Substitutions in a minibinder against a Pedobacter SecDF head domain protein

The binder covered a surface of beta strands and adjoining loops on its target, a SecDF P1 head subdomain domain-containing protein from Pedobacter. This surface offered exposed hydrophobic side chains, a few charged ones, and backbone groups available for hydrogen bonding.

Target sequence: MACVDNKSTGRQTKPEDGLISDAEHHIKDNPEIAQQKGPTLYTGWYYVVDSGKGIKRQLDKSKEIYFIDRHPIVTPSNFINLSIEENYEGGVEYCRLFMELDGPGSKLWAAATKKAIGKQLAFILDNRLLYVAPVFAQILNGMTVINLTNYSKEEFENFKTIIKSER

Starting sequence of the 67-residue, three-helix binder: KKVSIQEKLNAYDMIMLAILSNKDGKEKVLKEAMKEIKKQLEKKFGDDDDLKKKIEKIEKKLKKLLK

Here is the predicted structure of the unmutated complex.
Amino acid sequence: MACVDNKSTGRQTKPEDGLISDAEHHIKDNPEIAQQKGPTLYTGWYYVVDSGKGIKRQLDKSKEIYFIDRHPIVTPSNFINLSIEENYEGGVEYCRLFMELDGPGSKLWAAATKKAIGKQLAFILDNRLLYVAPVFAQILNGMTVINLTNYSKEEFENFKTIIKSER
Amino acid sequence: KKVSIQEKLNAYDMIMLAILSNKDGKEKVLKEAMKEIKKQLEKKFGDDDDLKKKIEKIEKKLKKLLK
């Protein structure tokens, strides 16, 4: 178990296809996020757990570190509607992505939001920790949301496309 | 002391969803949820918060819709 950095095996043979000339030269500026250690966290909502428990992830575009339970609460197969809302408030332009859950997902989400009162839940997009939300009360109707003040509408459209592709 | 705009938005959205998810529920359930929300909100953000006023506005609107 020595070399925990899976470079020898983690190079699973395949960088993604696409245009890589400039990207290759520029990519080194944040390789730690791209190669975060431990099992892959697939897209979904997760419990945030105490440090030293769960899988360590850095919040995207931040230095904040969280520990994520390995088992998702809900996954893209539970998302039946996705919609983007643009907002301007307090001098800040930002987007929300609403993700509505199916029946089974709604039950899981209601249980999770009840269990997590006073704690936090996390949204992972393809192994990236994008959002951590505090929980104040149970949510009964299967509605979930992320909002991110440092991402553009174009980035949110991309998030929506990725999530739809993973359903 | 300084709570970022993002932190306030995160809290507002989760509270908004919780309150609105009681749209078809009983007033007693909403009342218990609001009690917990206010407790946690005061613990995290204190008393004189614009967020608190926005949340109370949503609560008032929903209470008028419940039987």

All structures and binding changes described here were computed, not measured, and reflect how favorably each variant's predicted interface was assessed.

Binder helix 1 supplied most of the starting interface. Its Q6 and D13 hydrogen-bonded to target N147, and D13 formed a salt bridge with target R96. Farther along, binder M14 and L17 lay against target I139 and the nearby strands, while binder S21 reached the backbone of target L140. Side chains from helices 1 and 2 surrounded target F136. Each round made substitutions in the working design, the best binder up to that point, and was compared with it.

1. I37->T, in helix 2, lowered predicted affinity. The isoleucine had packed against target F136 and A137, whereas threonine reached only F136, and binder M16 also lost contact with target F98. Threonine keeps the branched shape but is smaller and more polar, which probably suited this hydrophobic patch less well. The starting sequence remained the working design.

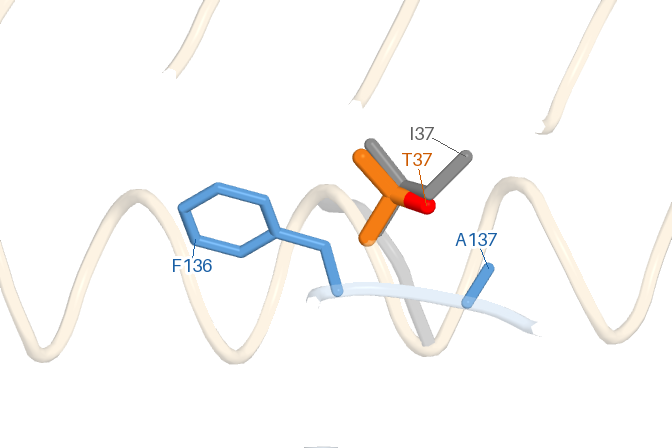
Binder I37->T is shown beside target F136 and A137, with the old side chain gray, the new one orange and target residues blue. Here and below, any dashes link polar atoms that lie close in one sampled model; the text goes by what most predictions agree on, which may be fewer bonds.

2. With S21->A/K44->L, predicted affinity was lower. Alanine still touched target I139, L140 and N141, but lacked the hydroxyl needed to bond to the L140 backbone. In helix 2, leucine met target F136 where lysine had met P134, and binder M16 slipped off target F98. The missing hydrogen bond was a plausible cause, although the substitutions were not separated. Neither was kept.

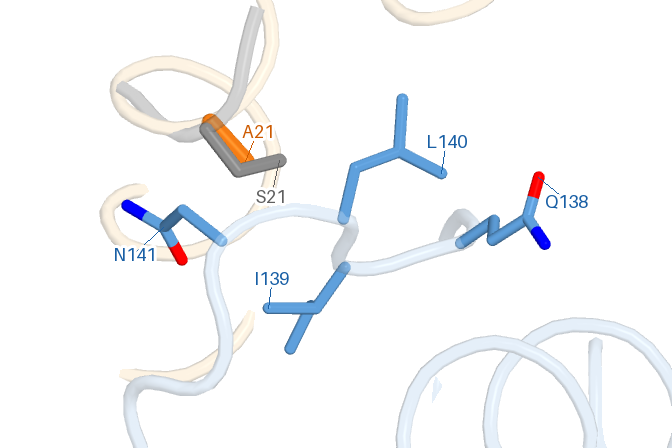
Binder S21->A is shown with target Q138, I139, L140 and N141.

3. N22->Y, in helix 1, raised predicted affinity. Asparagine had only grazed target L140, but tyrosine rested against it and hydrogen-bonded to the backbone of target Q138. A ring tipped with a hydroxyl apparently suited a loop that presented both a hydrophobic side chain and exposed backbone. Y22 entered the working design.

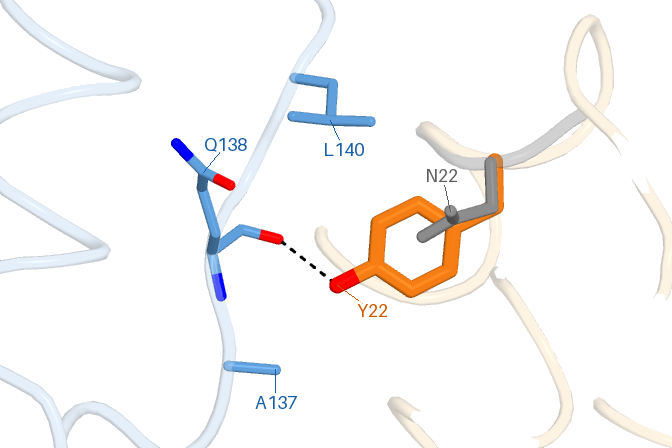
Binder N22->Y appears beside target A137, Q138 and L140.

4. E36->T left predicted affinity about the same. Both side chains at this helix 2 position merely brushed target I117 and F136, suggesting that the glutamate's length and charge contributed little. E36 was retained.

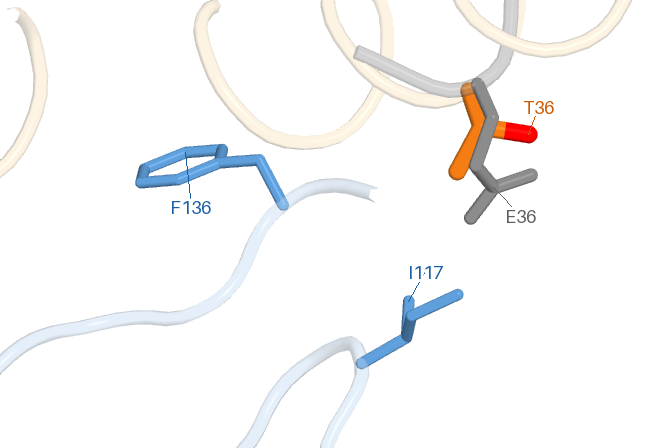
Binder E36->T is drawn with target I117 and F136.

5. Predicted affinity was far lower after S21->M/Y22->V, and the pair was discarded. The original residues had gripped the target loop through backbone hydrogen bonds to L140 and Q138. The variant could not be placed reliably, so its contacts were unknown. Neither new side chain has a hydroxyl, and methionine may also have been too large for the serine's space.

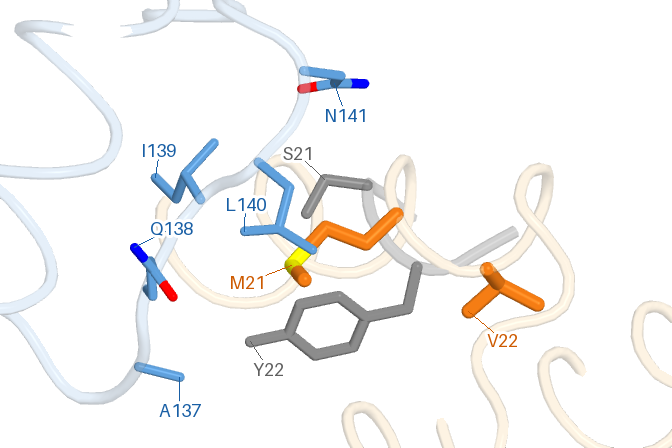
The S21->M/Y22->V variant is laid onto the earlier design's pose beside target residues A137 through N141.

6. N10->T, in helix 1, made little difference to predicted affinity and was not adopted. Threonine kept the contact with target Y131 and added one with A133, but gave up asparagine's hydrogen bond to the target V132 backbone. Elsewhere, binder L9 gained a backbone hydrogen bond to target N147, while binder M16 left target F98. These gains and losses may have balanced.

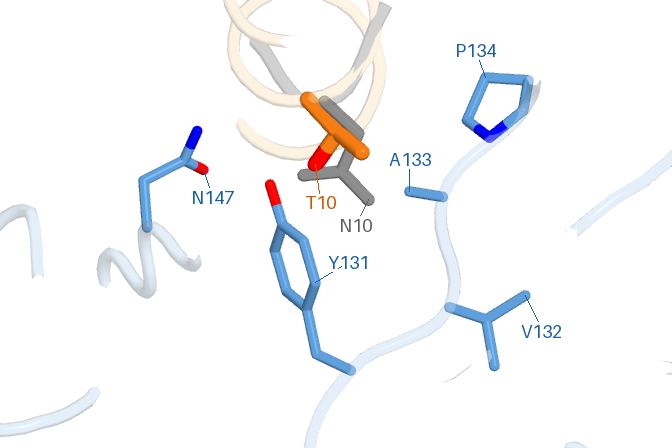
Binder N10->T is shown among target Y131, V132, A133, P134 and N147.

7. Y12->E, in helix 1, gave lower predicted affinity. Tyrosine had made only glancing contact with target R96, while glutamate brought a negative charge close to target E89. Repulsion was the likely cause, illustrating how a position that contributes little contact can still impose a penalty. Y12 stayed.

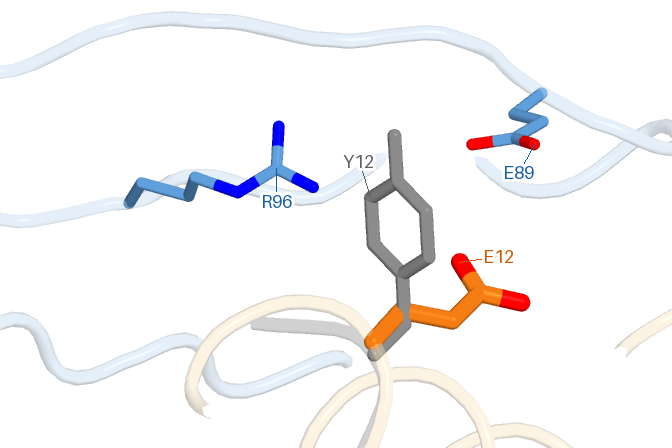
Binder Y12->E appears with target E89 and R96.

8. M14->E/L17->Y/E36->K/L41->K lowered predicted affinity sharply and was rejected. Binder M14 had contacted target A133 and I139, binder L17 had covered target F98, I139 and M143 through V145, and binder L41 had met target F136. Binder E36 had been marginal. No dependable binding arrangement emerged for the variant. Introducing charges and a bulky ring into hydrophobic contacts probably disrupted the fit, but no single substitution could be blamed.

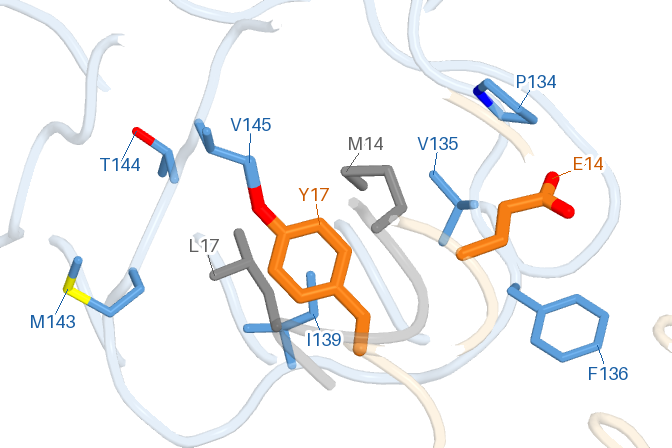
Binder L17->Y and M14->E are shown with target P134, V135, F136, I139 and M143 through V145.

9. The pair S21->A/Q40->S reduced predicted affinity. Alanine lost the hydrogen bond to target L140 and the contact with I139, and neighboring binder Y22 lost its bond to target Q138. In helix 2, the shorter serine kept glutamine's contact with target F136 but no longer reached I117. Either substitution could have contributed, and the working design was unchanged.

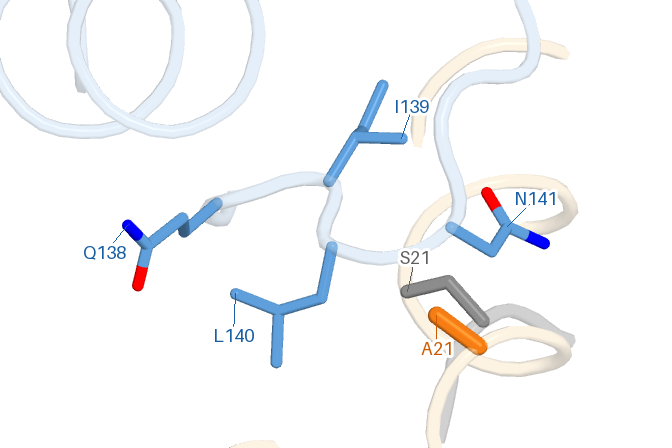
Binder S21->A is drawn beside target residues Q138 through N141.

10. For L9->A/M14->A/S21->A/I37->Y, predicted affinity was much lower. The alanines trimmed helix 1 side chains that had contacted the target at Y94 and N147, at A133 and I139, and around L140, respectively. Tyrosine added bulk where isoleucine had fitted against target F136 and A137. Lost packing and crowding were both possible, but the variant's placement was too uncertain to tell. It was set aside.

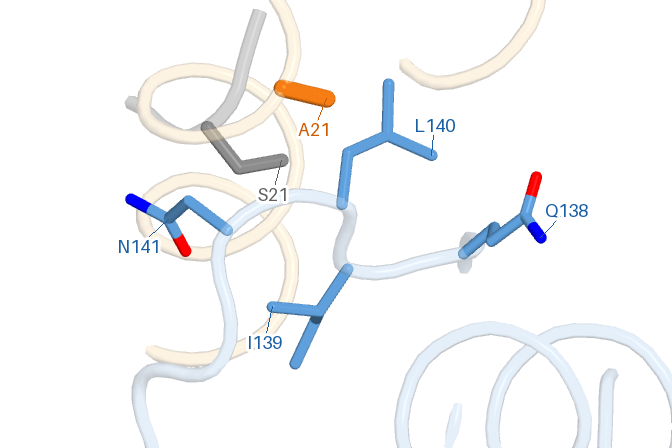
Binder S21->A is shown near target Q138 through N141, with the variant laid onto the earlier design's pose.

11. Predicted affinity held roughly steady with N10->R. Arginine lay against target Y131 and P134 without asparagine's bond to the V132 backbone. Binder E36 gained contact with target I117, and binder M16 lost contact with target F98. Together with round 6, this suggested that the V132 bond was dispensable. Arginine was not carried forward.

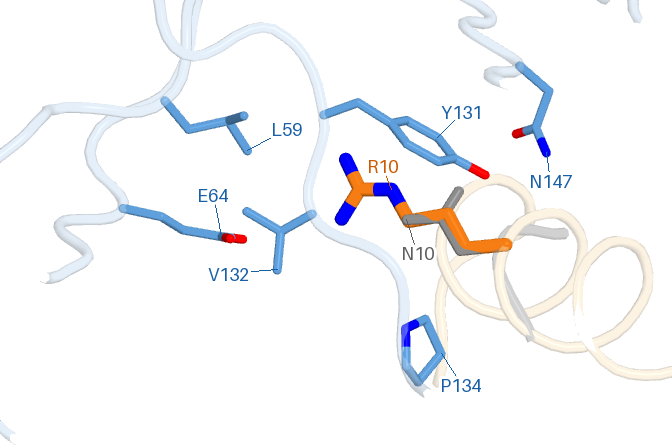
Binder N10->R appears among target L59, E64, Y131, V132, P134 and N147.

12. L9->R/L65->E produced higher predicted affinity. In helix 1, arginine preserved leucine's packing against target Y94 and N147, as its long hydrocarbon stem allows. Position 65, in helix 3, had no consistent target contact before or after. Binder N10 gained hydrogen bonds to target Y131 and N147 and contact with P134, while binder Q6 lost its bonds to target T149 and binder M16 left target F98. The rearrangement may have helped, but the contacts did not clearly explain the gain. Both substitutions joined the working design.

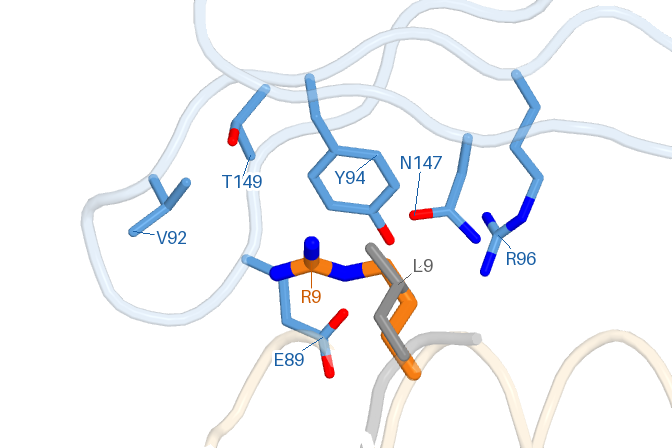
Binder L9->R is shown with target E89, V92, Y94, R96, N147 and T149.

13. Predicted affinity rose with N10->D/G25->Q/K28->E/K31->D, and all four were carried forward. Aspartate kept asparagine's hydrogen bonds to target Y131 and N147. Glutamine, in the loop after helix 1, reached target L140, which glycine had not, while positions 28 and 31 in helix 2 remained without stable target contacts. Binder M14 and E36 gained packing against target P134 and I117, respectively, as binder D13 and L17 lost it against target V145 and I139. Better coverage of L140 or the more negative charge might have helped, but their effects were not isolated.

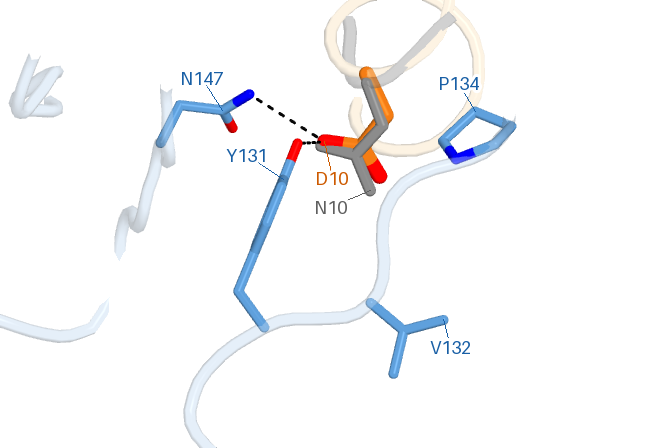
Binder N10->D is drawn with target Y131, V132, P134 and N147.

14. E36->T, made in the updated working design, left predicted affinity essentially unchanged. Threonine packed against target I117 just as glutamate did, so this contact apparently had no need of a charge. E36 again stayed.

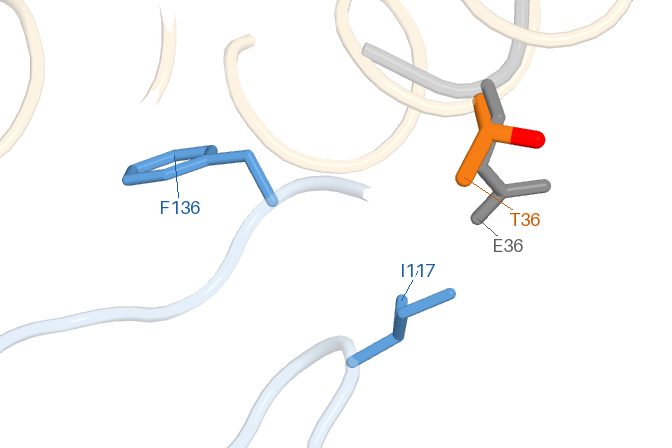
Binder E36->T appears beside target I117 and F136.

15. A11->N/I15->V/Y22->W/L41->Y brought a large drop in predicted affinity and was discarded. The contacts did little to explain it. Binder positions 11 and 15 still met target F136, position 41 still skimmed it, and tryptophan reproduced tyrosine's interactions with target Q138 and L140. Binder M14 and E36 lost target I139 and I117, but new contacts appeared, including hydrogen bonds to target T149. A polar asparagine and a smaller valine may have made a poorer enclosure for the target F136 ring.

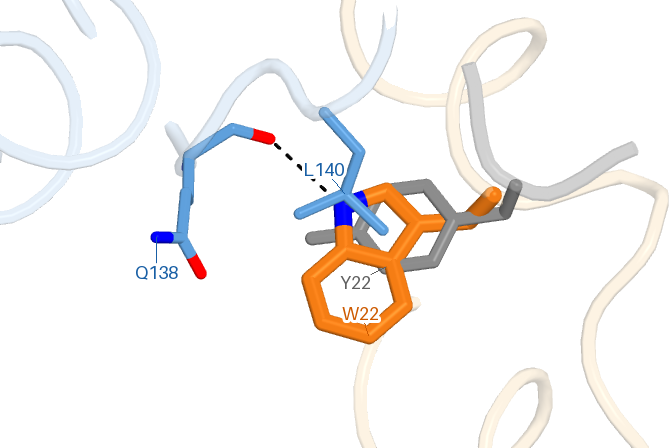
Binder Y22->W is shown with target Q138 and L140.

16. After Y22->V/E36->I/K44->I/K52->E, predicted affinity was lower. Valine touched target L140 but lost tyrosine's bond to the Q138 backbone, and binder Q25 came away from L140. The isoleucine at 36 added target A137 to its I117 contact, the one at 44 stayed on target F136, and position 52 in helix 3 remained outside the interface. A looser hold on the target loop may have outweighed the added packing. None of the four was kept.

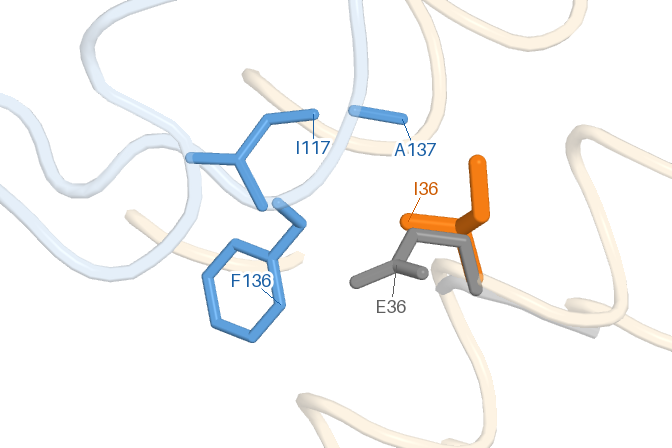
Binder E36->I is drawn beside target I117, F136 and A137.

17. M14->Y/L41->F gave about the same predicted affinity and was not adopted. Methionine had contacted target A133, P134 and I139. Tyrosine spread across target T113, P134 through A137, and I139, and hydrogen-bonded to the A137 backbone. Phenylalanine, like leucine, scarcely reached target F136, and binder K44 lost contact with that ring. Position 14 thus seemed to accept an aromatic side chain, although broader contact brought no net benefit in this pair.

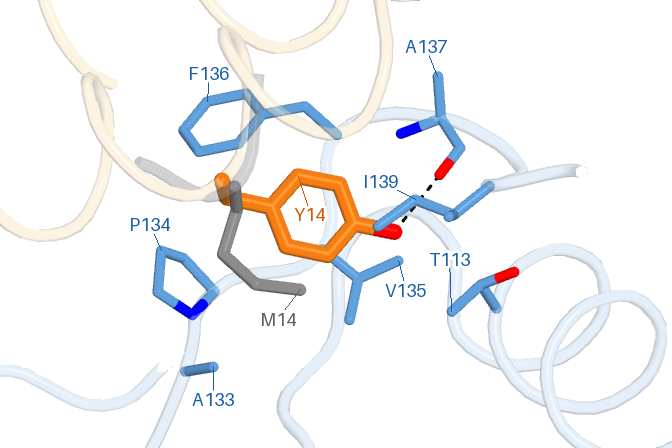
Binder M14->Y appears among target T113, A133 through A137, and I139.

18. S21->T lowered predicted affinity, so serine was retained. Threonine kept the bond to the target L140 backbone and added hydrogen bonding to N141, but lost contact with I139. Binder L17 picked up target I139, while binder Q25 lost target L140. The extra methyl group probably disturbed a close fit against the loop, suggesting that size mattered here as well as the hydroxyl.

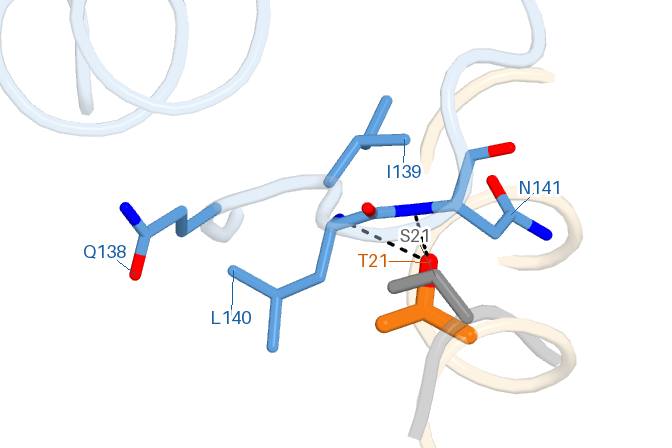
Binder S21->T is shown with target Q138, I139, L140 and N141.

19. Predicted affinity fell steeply with M14->S/S21->A, which was rejected. Serine at 14 exchanged methionine's packing against target A133, P134 and I139 for a hydrogen bond to the P134 backbone. Alanine at 21 lost target I139 and the bond to L140, and binder Y22 lost its bond to target Q138, although binder L17 gained I139. The drop exceeded those of the other pairs containing S21->A, which hinted that bulk at position 14 mattered, though the backgrounds differed.

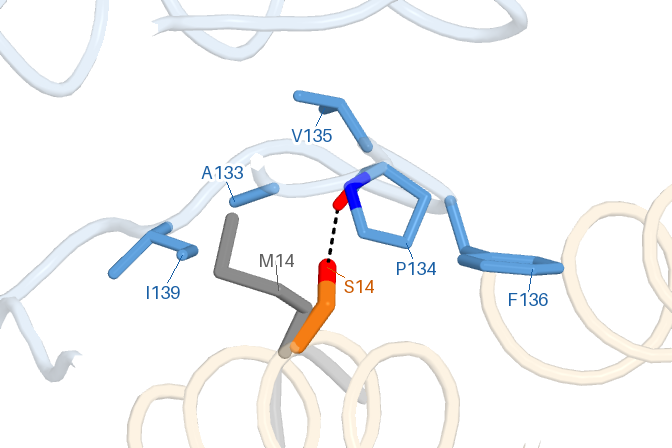
Binder M14->S is drawn with target A133, P134, V135, F136 and I139.

The best design overall came from round 13 and had far higher predicted affinity than the start. It carried L9->R/N10->D/N22->Y/G25->Q/K28->E/K31->D/L65->E, and its interface was predicted with confidence.

Final sequence: KKVSIQEKRDAYDMIMLAILSYKDQKEEVLDEAMKEIKKQLEKKFGDDDDLKKKIEKIEKKLKKELK

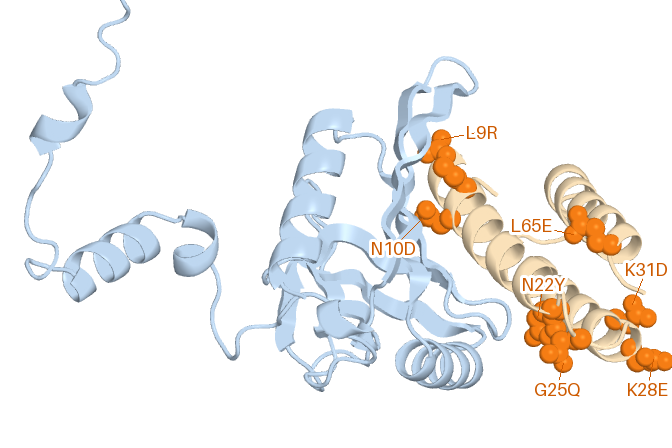
The whole final complex is shown with the target pale blue, the binder pale orange and side chains that differ from the start as orange spheres.

The predictions favored a binder that held the target loop from Q138 to N141 through both packing and backbone hydrogen bonds. The clearest preferences were for a small serine at binder position 21 and a tyrosine at 22, with Q25 adding contact nearby. They also favored hydrophobic cover for target F136 and A137, notably from binder I37. Combined substitutions suggested, less directly, keeping binder A11, I15 and L17 nonpolar and position 14 large. At the polar end of helix 1, binder Q6, D10 and D13 bonded to target N147, binder R9 lay against target Y94, and D13 paired with target R96, although positions 6 and 13 were never varied. Binder positions 10 and 36 tolerated different side chains. The predictions disfavored a negative charge at binder position 12 near target E89, a smaller polar residue at 37, and every variant that replaced S21 or put a small or charged residue at 14.